# Minibinder mutations against a Clostridium estertheticum ORF-3 family protein

The target is a plasmid pRiA4b ORF-3 family protein from Clostridium estertheticum, possibly a single domain of it.

Target sequence: MRFALLCCKVSLRKGTWSKIQLSAHETLHDLHILIQQAFEFDDDHMYPLFMDGKPWSKNEFKCPIDYEGPCSDEVEIGELDLSEKQNSLYIFDYGDRWQFNIEVFEMKNEGND

Starting minibinder: NNKEERKKRKKIAKKKAKEIAKEIRKKGIKGKKELLKFMKKKAKEVMEEEGMDYYSDAYRLLYLIRKRLP

Predicted structure:
């Protein structure tokens, strides 16, 4: 299914979450920036994303510093095979390992405002 | 006083990352592999100079340096 907007719920823990909307043309790095802003982080550490929701799995997208893997700034949201109710994992900071669940709760075919 | 030490480490990292990024541009380091090798070397030097023991401090430096490069 093609979509124009992705709506996701990003949760650090029960009761600590934010809803984020981004266009299909924005990247996984843009998603990282939106999460950082929503939770008031300083965007000062590395991060992987695991689209299968499994920590440290091979289905990994890396921050732009890691030249050997698929990088988050090189893939658009619309290029991913995402489904409603799909859960992904965002880990921020390899030391502190802040773990955010990303749940897709809506995909809109029109980006009207 | 862990909060103040954390703020100090973050401030140092931002300053050093700015300096290292300028050095990289001046030296004209272009290859991805060579760039990463140089950045890791510089981060290790900052860690030793500042007495930083945690690997996350090195990762912060690497990320911040990269942000200041094209």
């Amino acid at each position: 299914m093609r979509f124009a907007l992705l709506c996701c719920k990003v949760s650090l823990r029960k009761g600590t979450w934010s809803k984020i909307q981004l266009s299909a043309h924005e990247t996984l790095h843009d998603l990282h920036i939106l999460i950082q802003q929503a939770f008031e982080f300083d965007d000062d550490h590395m991060y992987p994303l695991f689209m299968d929701g499994k920590p440290w799995s091979k289905n990994e997208f890396k921050c732009p510093i890691d030249y050997e893997g698929p990088c988050s700034d090189e893939v658009e949201i619309g290029e991913l095979d995402l489904s409603e109710k799909q859960n992904s994992l965002y880990i921020f900071d390899y030391g502190d390992r802040w773990q955010f669940n990303i749940e897709v709760f809506e995909m809109k075919n029109e980006g009207n405002d | 006083n862990n909060k103040e030490e954390r703020k100090k480490r973050k401030k140092i990292a931002k300053k050093k990352a700015k300096e290292i990024a300028k050095e990289i541009r001046k030296k004209g380091i272009k290859g991805k592999k060579e760039l990463l090798k140089f950045m890791k070397k510089k981060a290790k030097e900052v860690m030793e100079e500042e007495g930083m023991d945690y690997y996350s401090d090195a990762y912060r430096l690497l990320y911040l340096i990269r942000k200041r490069l094209p």

All structures and binding outcomes described here are computed predictions, not experimental measurements.

## 1. Y63H

The Y63H mutant is a far poorer predicted binder than the starting design. Y63, on the binder's third helix, hydrogen bonds to target H32 and D43 and lies against target D43 through Y47 and C63. With histidine there, the model cannot place the binder reliably. The shorter side chain probably cannot fill the site and reach the same partners.

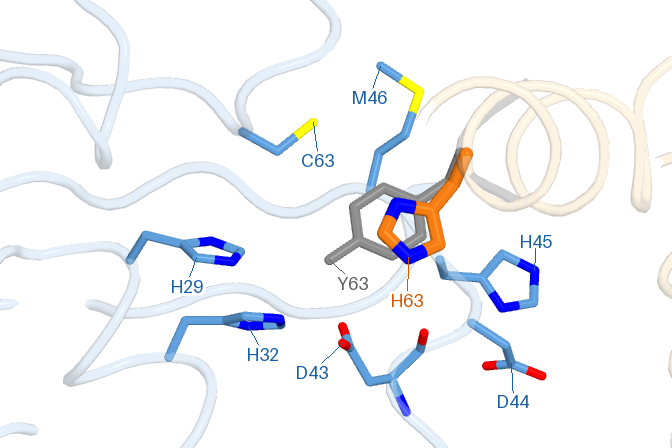
Y63H laid onto the earlier design's pose near target H32, D43 and M46, with the old side chain gray, the new one orange and target residues blue. Each close-up shows one of several predicted models, with close polar atoms joined by dashes; the text goes by what most predictions agree on, which may be fewer bonds.

## 2. K10E

K10E ranks far worse than the starting design. K10, on the binder's first helix, forms salt bridges with target D42 and D44, and the mutant has no dependable binding pose. Glutamate removes the positive charge these aspartates pair with and probably repels them as well.

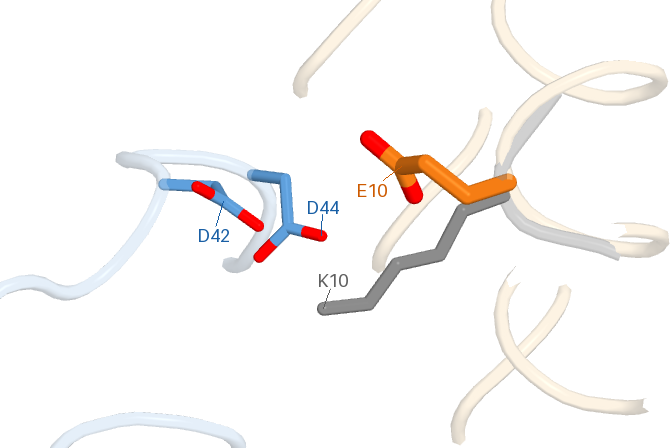
K10E overlaid on the earlier design's pose, beside target D42 and D44.

## 3. Y59D

Y59D is a far better predicted binder and becomes the best design so far. The tyrosine, on the third helix, rests against target M46 and Y94. Aspartate still touches both and adds hydrogen bonds to their backbones and to target H45. Binder S56 also gains a hydrogen bond to target D93.

The new bonds appear to outweigh the costs: D59 sits near the like charge of target D93, binder K10 loses its bridge to target D44, and binder L36 leaves target Y67. A short carboxylate seems well suited to the polar groups these target loops expose.

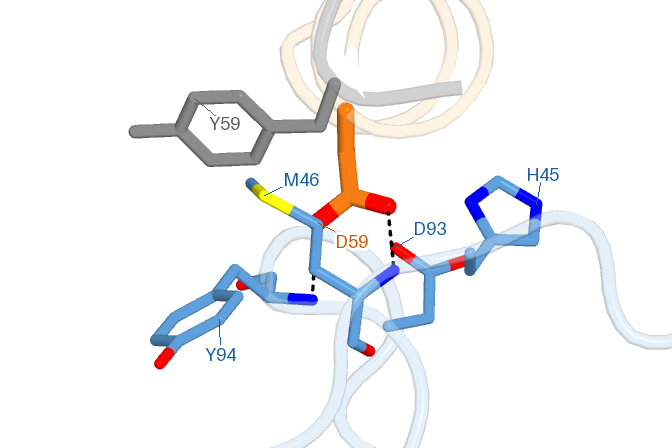
Y59D among target H45, M46, D93 and Y94.

## 4. Y63Q

Y63Q scores far below the best design so far. As with histidine, no trustworthy pose emerges to replace the tyrosine's contacts with target H32, D43 through Y47 and C63. Glutamine can form hydrogen bonds, so polarity alone is evidently not enough; the ring's shape and reach probably matter too.

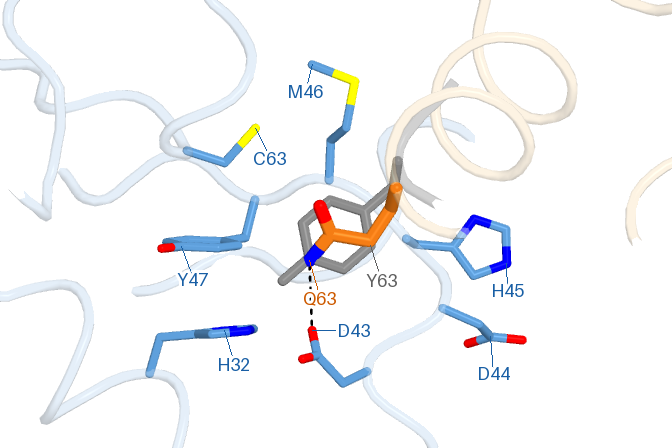
Y63Q with target H32, D43 through Y47 and C63.

## 5. K10N

The K10N mutant also ranks far worse. In the best design so far, binder K10 pairs with target D42, and asparagine leaves the binder's placement uncertain. Since asparagine is neutral, repulsion cannot explain both results at this position. The likelier common cause is the loss of a long, positively charged side chain.

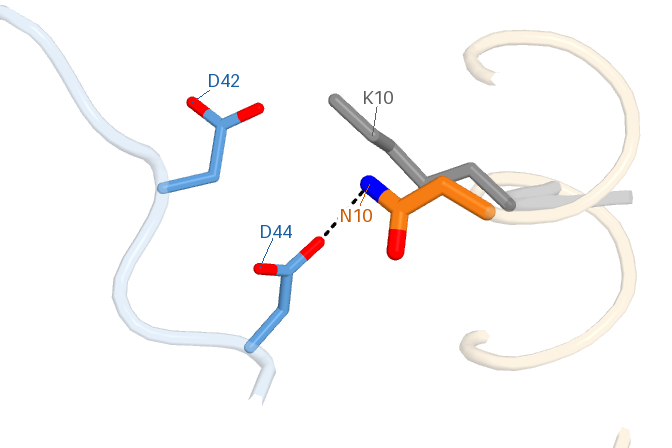
K10N next to target D42 and D44.

## 6. D59F

Replacing binder D59 with phenylalanine gives a far poorer predicted binder. The ring touches target H45, M46 and Y94 but makes none of the aspartate's hydrogen bonds. Binder S56 also loses its bond to target D93, while binder K10 regains target D44. Covering the same residues apparently cannot substitute for bonding to them.

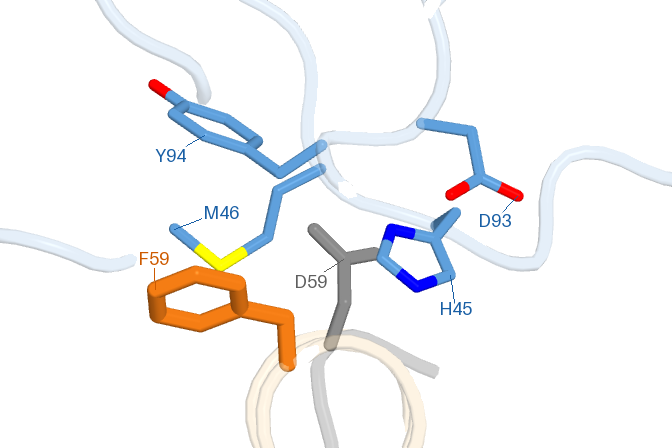
D59F with target H45, M46, D93 and Y94.

## 7. Y54H

Y54H scores above the best design so far and takes its place, with D59 retained. In the binder loop before the third helix, Y54 touches and hydrogen bonds to target D96, whereas H54 lies against target G95. Binder L36 returns to target Y67, and the backbone of binder S56 loses its bond to target H45. The smaller ring may fit this loop more easily, but the contacts do not clearly explain the gain.

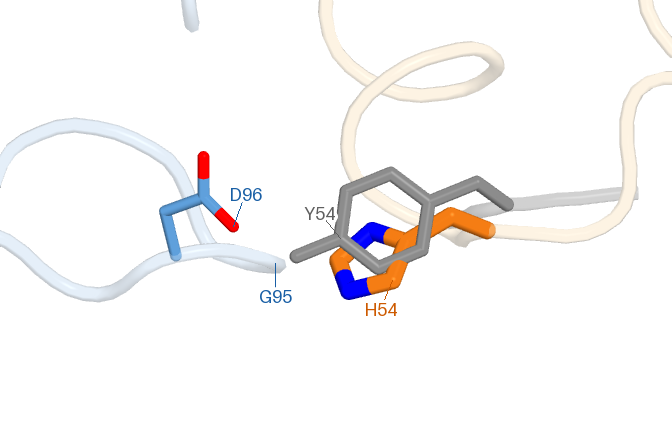
Y54H beside target G95 and D96.

## 8. K32Q

K32Q ranks about level with the best design so far and is not kept. On the binder's second helix, lysine and glutamine both lean on target Y67. That contact seems not to require a positive charge.

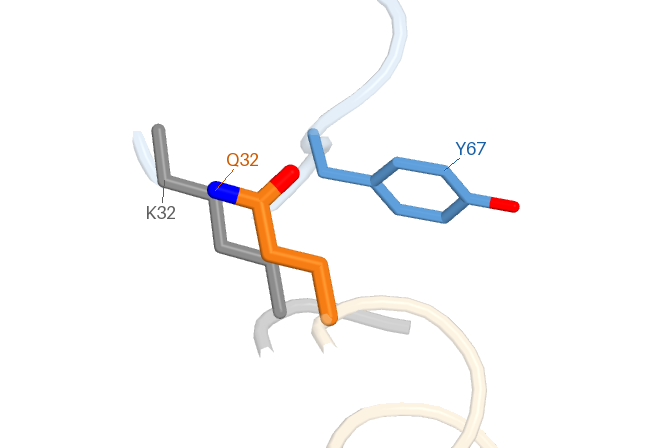
K32Q alongside target Y67.

## 9. L35I

L35I scores about the same as the best design so far, which stays unchanged. L35, also on the binder's second helix, only grazes target Y67, and isoleucine makes no lasting target contact. The backbone bond from binder S56 to target H45 returns without a clear benefit.

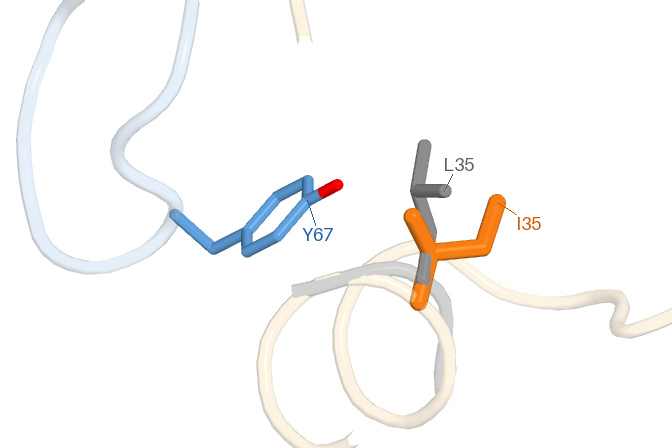
L35I near target Y67.

## 10. L35R

The L35R mutant is a better predicted binder, so R35 joins H54 and D59 in the best design so far. Arginine gives up the leucine's faint contact with target Y67 and finds no consistent partner in this model, while binder M39 loses touch with target I65. Direct contacts do not explain the improvement, though an added positive charge may suit this acidic target surface.

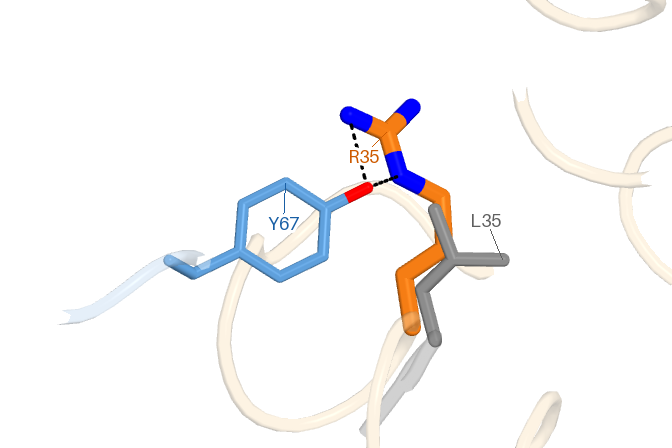
L35R near target Y67.

## 11. D59W

D59W ranks far worse than the best design so far. Tryptophan sits against target M46 and Y94 but loses the hydrogen bonds to their backbones and to target H45. Binder H54 also leaves target G95, and binder S56 loses bonds to target D93 and the D96 backbone. The bulky ring probably disturbs the neighboring contacts as well as its own.

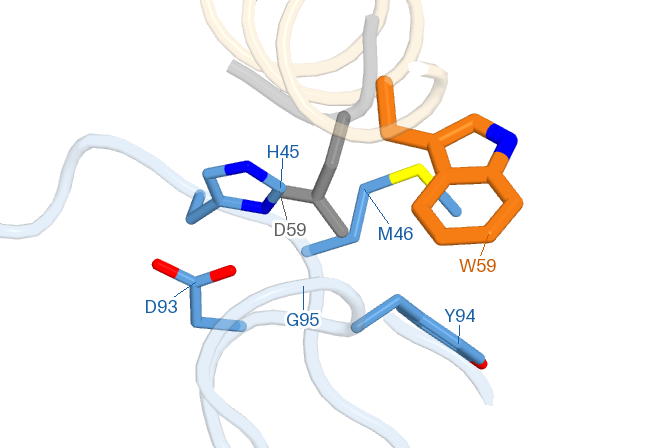
D59W among target H45, M46 and D93 through G95.

## 12. Y63F

Y63F, which removes only a hydroxyl group, scores far below the best design so far. Phenylalanine touches target D44, H45, M46 and I65, but the hydrogen bonds to target H32 and D43 are gone. Some new packing appears elsewhere, while binder K10 loses target D44, and binder S56 and D59 lose bonds to the backbones of target D96 and Y94, respectively. Together with the histidine and glutamine mutants, this suggests that the site needs both the ring and its hydroxyl.

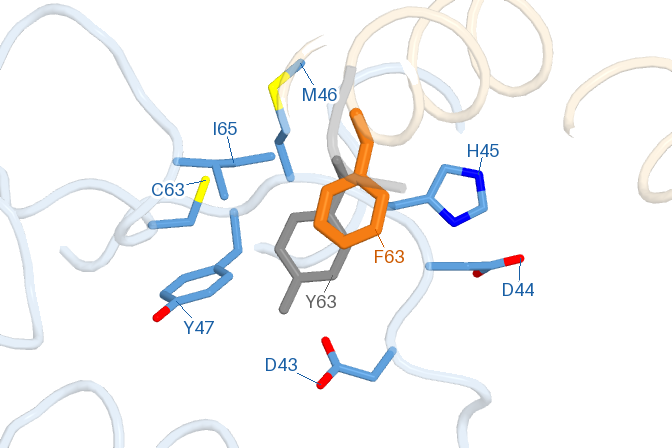
Y63F with target D43 through Y47, C63 and I65.

## 13. D59Y

Restoring the original tyrosine with D59Y makes a poorer predicted binder. The ring again rests on target M46 and Y94 without the aspartate's hydrogen bonds. Binder K10 loses target D42, and binder H54 and Y55 leave target G95. A new salt bridge from binder R6 to target D96 and a hydrogen bond from binder Y55 to target R97 may soften the drop, which is smaller than with phenylalanine or tryptophan.

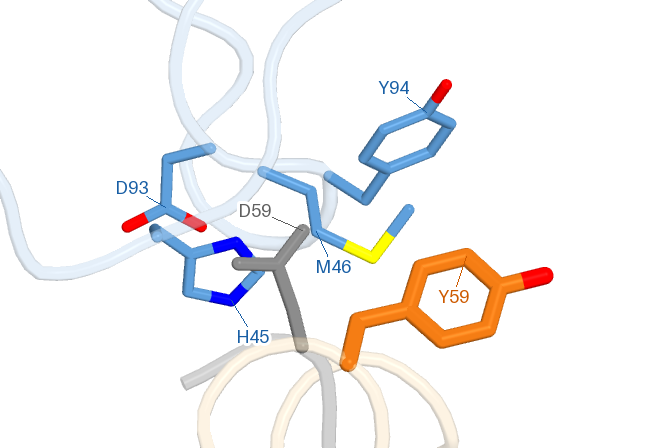
D59Y with target H45, M46, D93 and Y94.

## 14. N2S

N2S leaves the ranking essentially unchanged and is not carried forward. Neither residue, at the start of the binder's first helix, holds a contact with the target. Binder K10 loses its bridge to target D44 at no apparent cost, suggesting that this one bridge matters less than the lysine itself.

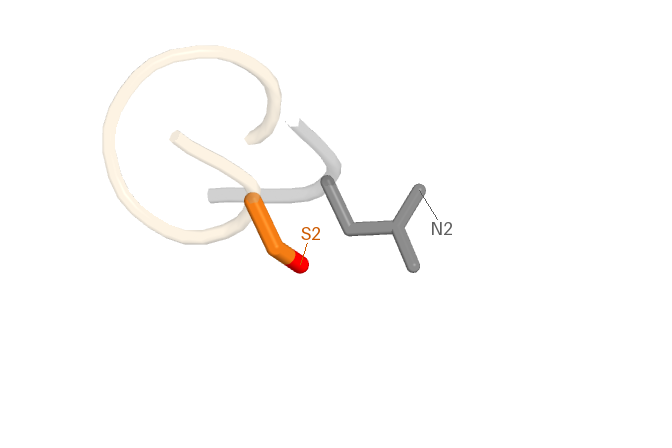
N2S, with no target residue close enough to be drawn.

## 15. A58Y

A58Y ranks better and is added to R35, H54 and D59 in the best design so far. Neither alanine nor tyrosine at this third-helix position makes a persistent target contact, so the interface does not explain the gain. The larger side chain might steady the binder's own fold next to D59, but that is conjecture.

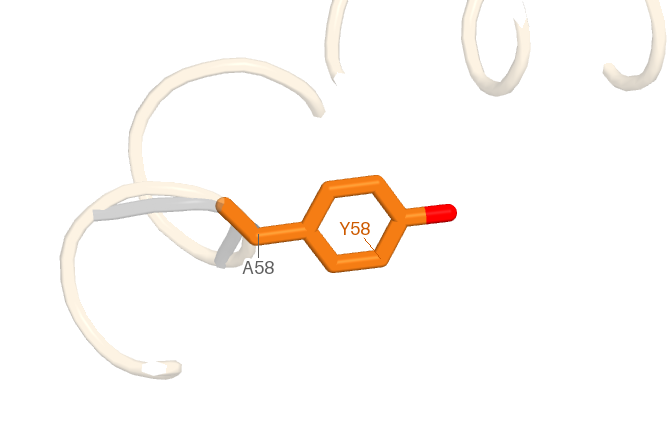
A58Y, with no target residue in drawing range.

## 16. L62M

The L62M mutant scores on a par with the best design so far, and leucine stays. L62, on the binder's third helix, sits against target M46, while methionine only brushes target M46 and I65. A similarly hydrophobic side chain appears acceptable even with looser contact.

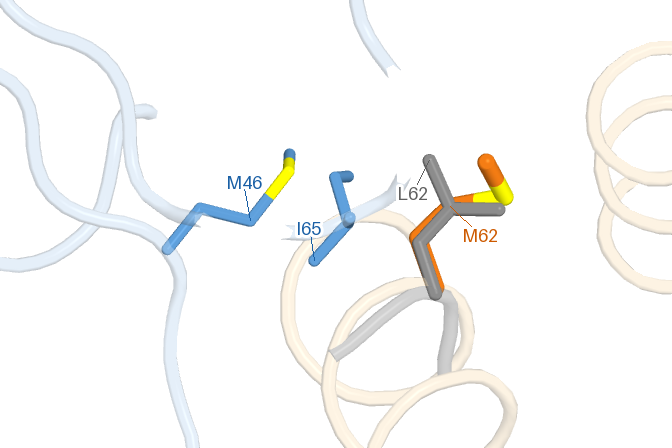
L62M beside target M46 and I65.

## 17. L62E

L62E is a far poorer predicted binder than the best design so far. Glutamate still touches target M46, but it puts a charge against that nonpolar side chain and adds negative charge facing an acidic target. Either could explain why it fares so differently from methionine.

Despite some new packing elsewhere, binder K10 loses target D44 and binder K32 shifts from target D66 to Y67. The mutant also lacks a salt bridge that binder R35 makes with target D66 in the best design so far.

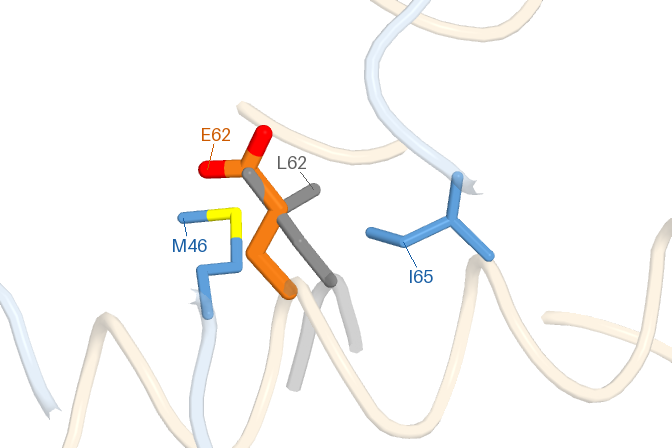
L62E beside target M46 and I65.

## 18. S56H

S56H ranks about the same as the best design so far and is not adopted. S56, early in the binder's third helix, hydrogen bonds to target H45, D93 and D96. Histidine keeps bonds to both aspartates and packs against all three residues, but loses the backbone-mediated bonds to H45 and D96. Binder R6 gains a salt bridge with target D96 as binder R60 loses one with target D44, and these trades seem to cancel.

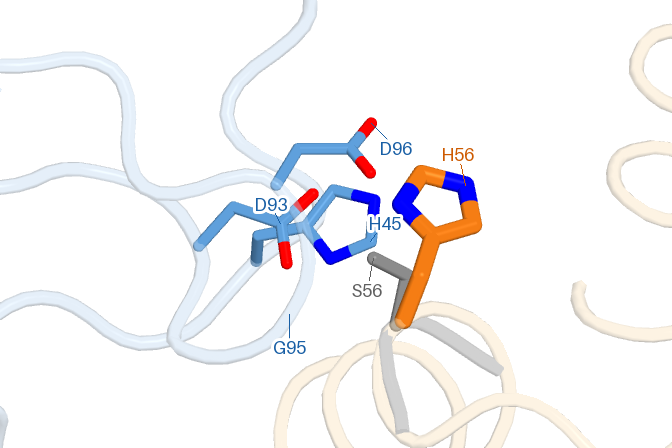
S56H among target H45, D93, G95 and D96.

## The best design

The overall best design carries L35R + Y54H + A58Y + Y59D. It ranks far better than the starting design, and its interface is predicted with confidence.

Final sequence: NNKEERKKRKKIAKKKAKEIAKEIRKKGIKGKKERLKFMKKKAKEVMEEEGMDHYSDYDRLLYLIRKRLP

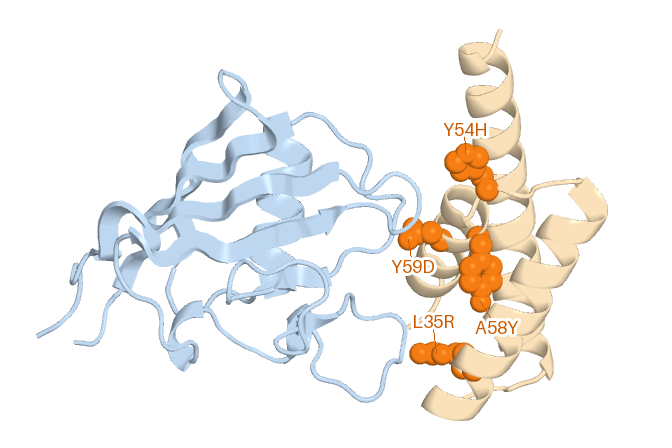
The whole final complex, with the target pale blue, the binder pale orange and the side chains that differ from the start as orange spheres.

## What the predictions favor

The predictions favor a binder whose third helix lies along the target's acidic loops, with three positions especially sensitive to mutation. Binder position 63 needs tyrosine, whose ring packs against the target's D43 to Y47 loop and whose hydroxyl reaches H32 and D43. Position 59 does best with aspartate, bonding to target H45 and the M46 and Y94 backbones. Position 10, on the first helix, needs to keep its lysine facing target D42 and D44.

Around these, the models favor a hydrophobic residue at binder position 62 against target M46, and a hydrogen-bonding residue at 56 for target D93 and D96. Binder R60 and K67 pair with target D44 and D43, and binder R35 and R66 with target D66, though of these only position 35 is tested. H54 and Y58 also improve predicted binding, for less clear reasons.

The changes to avoid are replacing Y63, even with phenylalanine, removing the positive charge at 10, putting an aromatic ring at 59, and placing an acidic residue at 62.